# Fitting a minibinder to a phage tail assembly protein

A binder at this site must cover greasy side chains while accommodating the charges around them. The target, a phage tail assembly protein from Desulfovibrionaceae, offers a largely hydrophobic helical surface beside an acidic strand and loop. Nothing here is measured: the structures are predictions, and every binding outcome is inferred from them.

Target sequence: MAEQTEVKKDVTYSPFTADYEDFDGKERKYTIRFRRPGRKELTTIAKASKAKQFDVMCNIITQIAHPDDAAQMKDIIKNEPVLAMSFVDTVFKKCGSGVVEPGN

Starting binder, 74 residues: MSNELAFVILRGVKQLLRKYRRLLRRAKSPKAKRYYRRRVRQFKKFAREAAAQLADDERYADDVEEALEAIAED

Modelled complex:
Amino acid sequence: MAEQTEVKKDVTYSPFTADYEDFDGKERKYTIRFRRPGRKELTTIAKASKAKQFDVMCNIITQIAHPDDAAQMKDIIKNEPVLAMSFVDTVFKKCGSGVVEPGN
Amino acid sequence: MSNELAFVILRGVKQLLRKYRRLLRRAKSPKAKRYYRRRVRQFKKFAREAAAQLADDERYADDVEEALEAIAED
């Protein structure tokens, strides 16, 4: 699964929403659209050195964000790492699940 | 989620936990202390979840033990 910035091919973005409480105690809600990470992205994360693991995760989560949401995702990583970890956790759990929908 | 990815999360969150514990120790106002304490608690939760997924994987046994010790620190 290769993403090319100039050409969109069969790429589906899904919205993910995370909540957090800011420094002043105010509840905030963020929605970022992500595509599925491909095998190449997952391999890159897995091979990351211990010193670079957080930065590699942040780069990958930004790369799989919808292009229109990428700047917001970068801002979240910079200013609220706990929220960034919430997105990482949720997105990669959804991608790692082998869900088979039951017949109804 | 793969165990390889859970390990990357565990390592990243360990770094964040160390950072936010330091920020908590240095915080001078009740508001800042409450904020950083909340963040430490949240990062501990992420670390516990990742460690629990890795608990039966021998490849990560030492790292899981280190992470659980780090979580237990005050």

The binder's first helix lies along target I45, F54, M57, M85 and F92. Its second crosses target V82 and reaches the acidic stretch from E21 to D24. Each trial changes the current lead, initially this starting design. Changed residues always belong to the binder, and their contact partners to the target.

## Trial 1: V8I/R11T/Q15E/L16F

Binder V8 touches target I45, Q53 and M57, R11 sits against K50, Q15 grazes K50 and F54, and L16 meets F54 and P81. Predicted binding is about the same, so the current lead stays. F16 adds target M85 and T11 removes a like-charge pairing, but binder M1, L5 and I9 each lose a hydrophobic contact. Gains and losses may cancel.

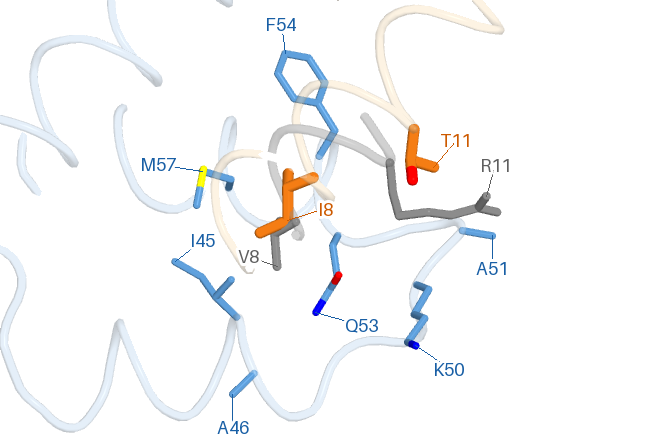
V8I and R11T near target K50, Q53, F54 and M57, with old side chains gray, new ones orange and target residues blue. Each close-up shows one of several predicted models, with close polar atoms joined by dashes; the text counts only contacts that most of the models share.

## Trial 2: R11N

Binder R11 holds its positive charge near target K50. The change is expected to leave affinity essentially unaltered and is not kept. N11 still touches K50 and hydrogen-bonds to Q53, suggesting that the original repulsion costs little.

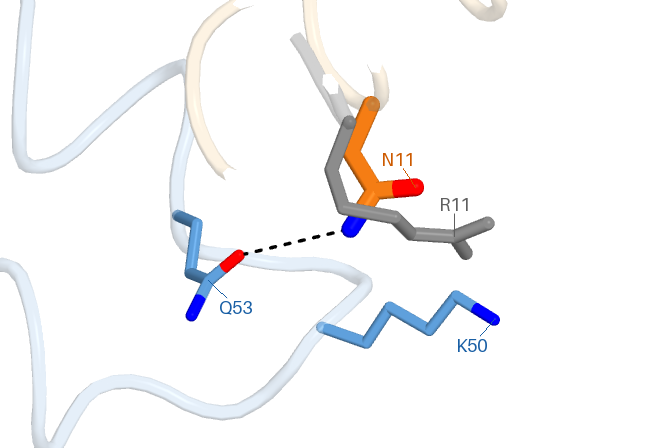
R11N beside target K50 and Q53.

## Trial 3: E4M/F7L/Y20M/K31F

Binder E4 touches target A46, F7 has no steady partner, and Y20 brushes P81. Binder K31 rests on F23 and forms a salt bridge with D24. This set is predicted to diminish binding greatly. M4 reaches target L42, I45 and F92, but the binder shifts, its M1 and L5 lose contacts, and the salt bridge disappears. The added hydrophobic contacts may compete with existing ones.

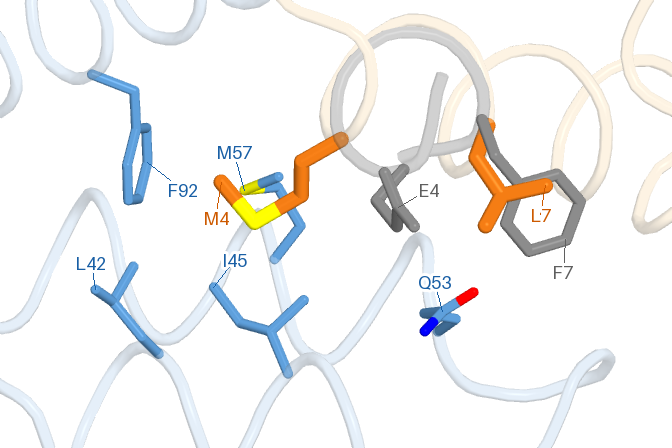
E4M and F7L near target L42, I45, Q53 and F92, with the old binder overlaid on the new pose.

## Trial 4: A32V/R34D/F46R

Binder A32 touches target F23, R34 has no steady contact, and F46 covers M85, S86 and D89. The changes are expected to reduce affinity sharply. R46 pairs with target D89 but sits near K93, which loses its salt bridge to binder E49. A positive charge here may disturb the neighboring pairing while sacrificing hydrophobic cover.

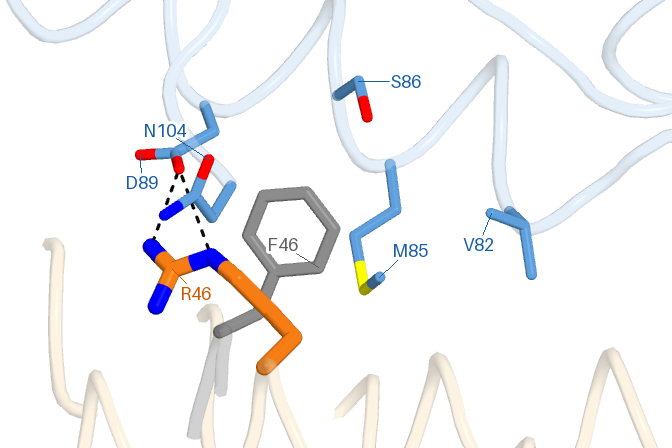
F46R near target M85, S86 and D89.

## Trial 5: V8D

Binder V8 nestles among target I45, Q53 and M57. This single change is predicted to diminish binding severely, and the binder can no longer be placed reliably. The likely reason is the cost of stripping water from a carboxylate in a mostly nonpolar setting.

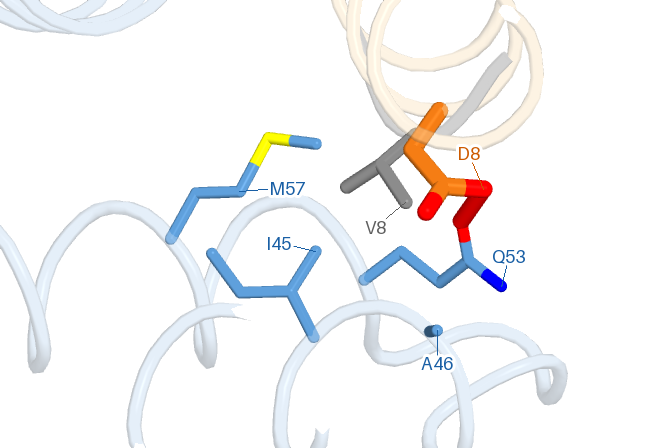
V8D among target I45, Q53 and M57.

## Trial 6: L5I

Binder L5 lies against target I45 and F92. Isoleucine is expected to enhance affinity, and this design becomes the current lead. I5 keeps both partners, while binder F7 gains target K50 and I9 gains M85. Branching nearer the backbone may seat the helix better.

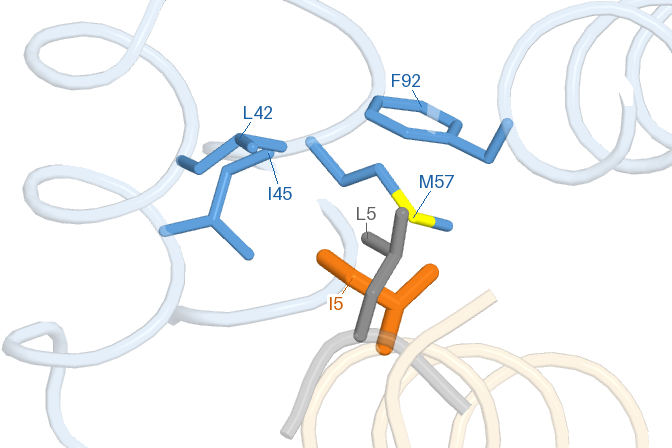
L5I beside target I45 and F92.

## Trial 7: A32V/Q42I/F43M

Binder A32 touches target F23, Q42 meets V82, and F43 covers P81 and V82. Together, the changes are predicted to diminish binding. I42 retains V82 and M43 trades P81 for M85, but V32 leaves F23, and binder I9 and V13 each lose a contact. Both helices may fit less well.

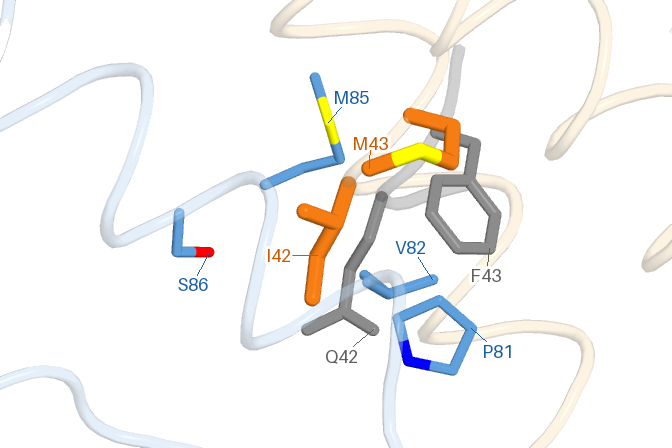
F43M and Q42I near target P81, V82 and M85.

## Trial 8: I9M/K31H/Y35E/F46Y

Binder I9 touches target M57, M85 and V88, K31 pairs with D24, Y35 hydrogen-bonds to E80, and F46 covers M85, S86 and D89. Reduced affinity is expected. The binder adopts a different pose, with M9 on target V82 and M85, Y46 bonding to E80, and H31 and E35 disengaged. The acidic stretch plausibly repels E35, though no change is isolated.

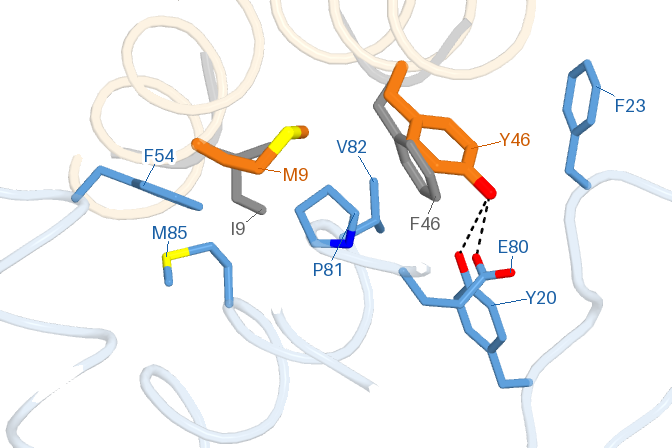
F46Y and I9M near target F23, E80, V82 and M85, with the old binder overlaid on the new pose.

## Trial 9: M1I/G12S/K31Q/Y35R

Binder M1 rests on target F92 and K93, G12 grazes F54, and K31 and Y35 share F23 while bonding to D24 and E80, respectively. Binding is predicted to diminish greatly, and no dependable arrangement emerges. Removing both the lysine charge and the tyrosine ring may release the second helix.

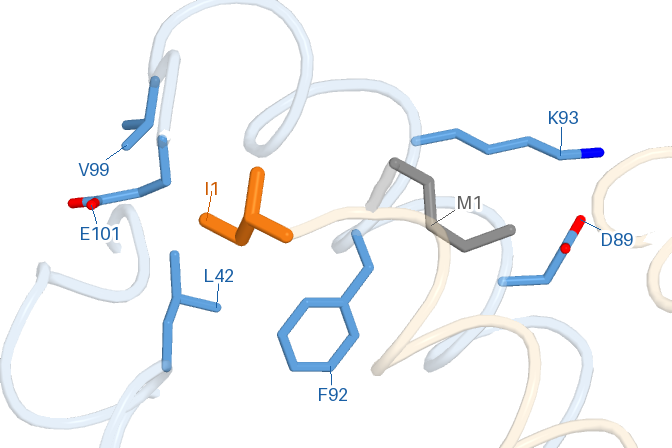
M1I near target F92 and K93, with the variant overlaid on the earlier pose.

## Trial 10: I9W/L16M/R38Q/E49R

Binder I9 and L16 share target M85, while R38 and E49 form salt bridges with E21 and K93. This combination is expected to reduce affinity markedly. The binder's position becomes uncertain. Tryptophan may be too bulky, and neither salt bridge can survive these substitutions.

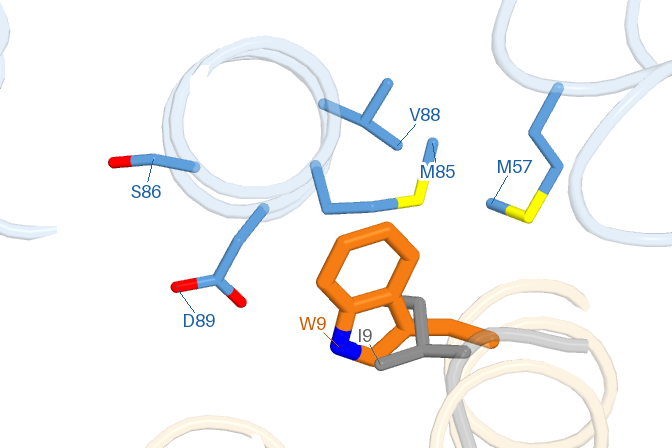
I9W near target M57, M85 and V88.

## Trial 11: E4H/I9Y/K31H/R38H

In the current lead, E4 lacks a steady partner, I9 meets target M57, M85 and V88, and K31 and R38 pair with D24 and E21. The prediction is for greatly diminished binding, without a trustworthy complex. Mostly neutral histidines probably replace the positive charges poorly, and tyrosine may crowd position 9.

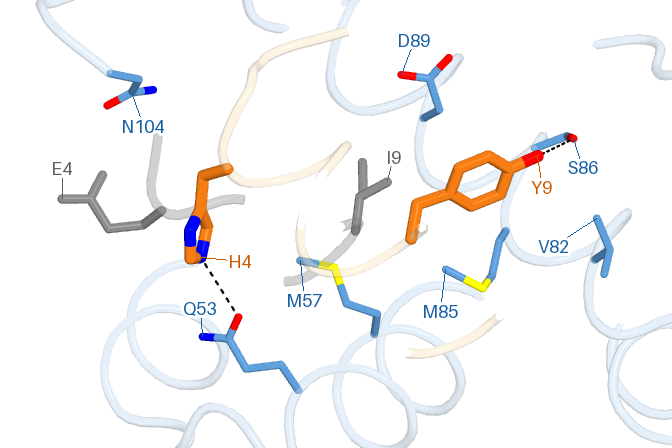
I9Y and E4H with target Q53, M57, M85 and D89.

## Trial 12: G12E/K31R/R39K

Binder G12 skims target F54, K31 pairs with D24, and R39 bonds to E80 and the E21 backbone. These changes are expected to reduce affinity substantially. R31 preserves its salt bridge, K39 keeps only target V82, and E12 presses against F54 and M85. Burying that acid is a plausible cost, alongside the bonds lost at position 39.

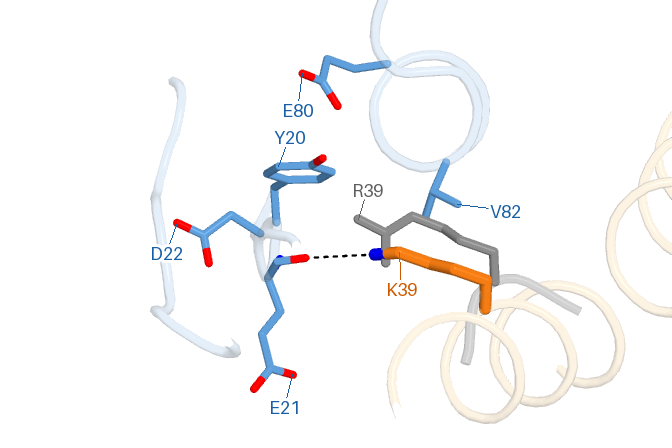
R39K near target E21, E80 and V82.

## Trial 13: G12I/Q15M/Q42E/F43L

Binder G12 scarcely reaches target F54, Q15 has no steady partner, and Q42 and F43 share V82. The set is predicted to boost binding and is carried into the current lead. I12 contacts target Q53, F54, M57 and M85, M15 meets F54, and E42 and L43 retain V82. Filling the space beside glycine with a nonpolar side chain probably helps, but the four changes cannot be separated.

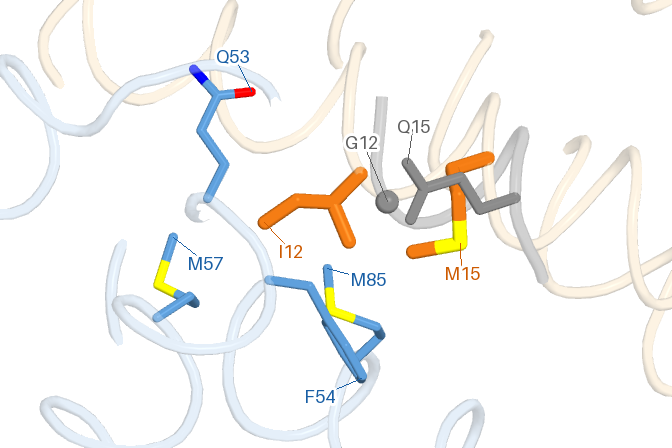
G12I and Q15M near target Q53, F54, M57 and M85.

## Trial 14: Y35L/E42L/L43V/E49F

Binder Y35 lies on target D22 and F23 and hydrogen-bonds to target Y20 and E80. Binder E42 and L43 touch V82, and E49 pairs with K93. A large reduction in affinity is expected, and the modelled placement is unreliable. Hydrophobic replacements cannot supply those polar bonds, which may explain the loss.

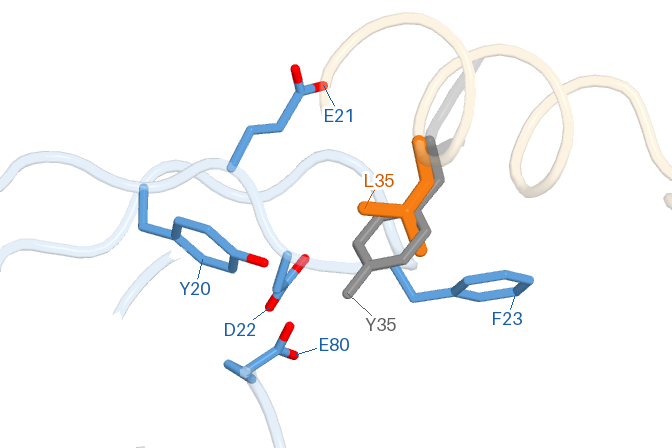
Y35L near target Y20, F23 and E80, with the variant overlaid on the earlier pose.

## Trial 15: F7N/R39Q/F46L

Binder F7 now has no steady contact, R39 meets target Y20, V82 and the E21 backbone, and F46 covers M85, S86 and D89. Enhanced affinity is expected, making this the current lead. N7 stays free, Q39 retains target Y20 and V82, and L46 keeps its predecessor's partners. Binder R38 gains hydrogen bonds to the E21 and D22 backbone, and I9 gains M85. Smaller side chains may let these neighbors settle closer.

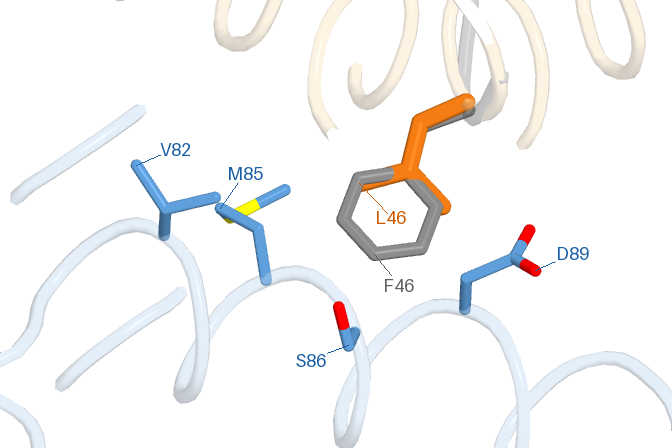
F46L beside target M85, S86 and D89.

## Trial 16: R11G/I12M/Y35S

Binder R11 brushes target K50 and Q53, I12 sits among Q53, F54, M57 and M85, and Y35 bonds to target Y20 and E80. The changes are predicted to diminish binding. M12 loses Q53, and S35 only grazes F23. Serine is probably too short to replace tyrosine, while glycine may loosen the helix.

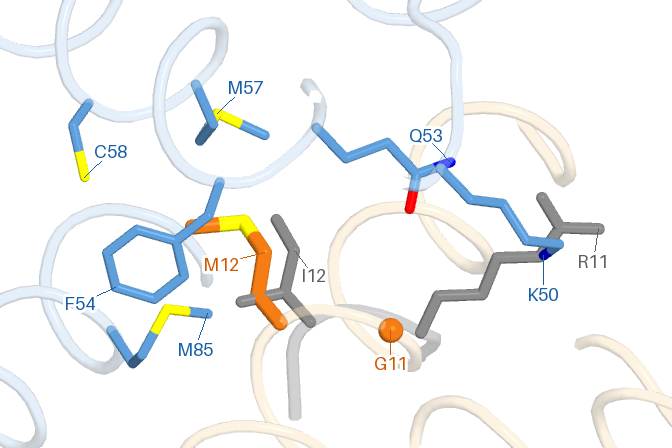
I12M and R11G near target K50, Q53, F54 and M85.

## Trial 17: L16F/A32L/R38E

Binder L16 lightly touches target F54, P81 and M85, A32 meets F23, and R38 bonds to E21 and D22. This set is expected to reduce affinity steeply, leaving no credible docked structure. Because L16F is tolerated in trial 1, albeit with different neighbors, charge reversal beside target E21 or crowding at F23 seems the likelier cause.

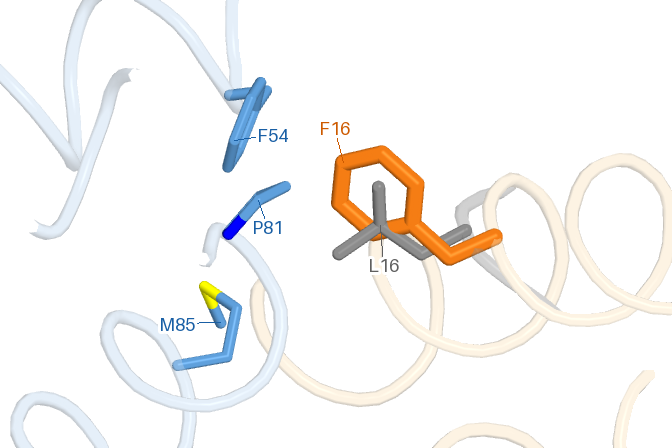
L16F near target F54, P81 and M85, with the variant overlaid on the earlier pose.

## What this target wants

The best design comes from trial 15. It carries L5I/F7N/G12I/Q15M/R39Q/Q42E/F43L/F46L, which together are predicted to boost binding greatly over the start, with a confidently modelled interface.

Final binder: MSNEIANVILRIVKMLLRKYRRLLRRAKSPKAKRYYRRQVRELKKLAREAAAQLADDERYADDVEEALEAIAED

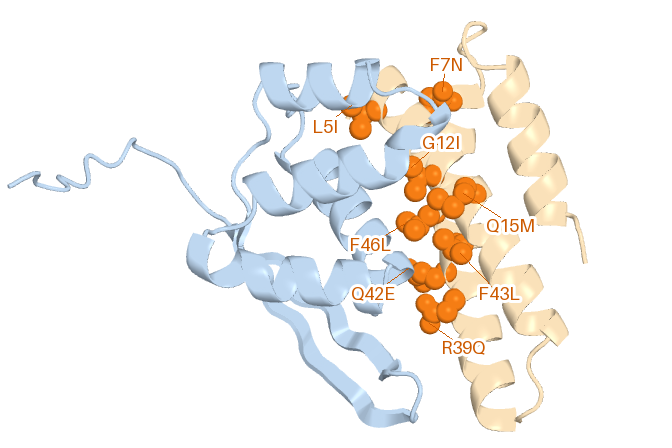
The final complex, with the target pale blue, the binder pale orange and side chains that differ from the start as orange spheres.

Along the first helix, the predictions favor medium-sized hydrophobic side chains. Binder I5 covers target L42, I45 and F92, V8 meets I45, I9 meets M85 and V88, and I12 and M15 share F54. Of the retained changes, only L5I shows its predicted benefit in isolation.

On the second helix, they favor mixed chemistry: leucines at binder 43 and 46 against target V82 and M85, positive K31 and R38 opposite D24 and E21, and negative E49 opposite K93. Binder Y35 supplies both a ring against target F23 and hydrogen bonds to target Y20 and E80, while small A32 fits beside F23.

The clearest thing to avoid is aspartate at binder position 8. Combined changes argue more tentatively against acids at 12, 35 or 38, large aromatics at 9, arginine at 46, and trading the polar contacts at 31, 35 and 49 for hydrophobic ones.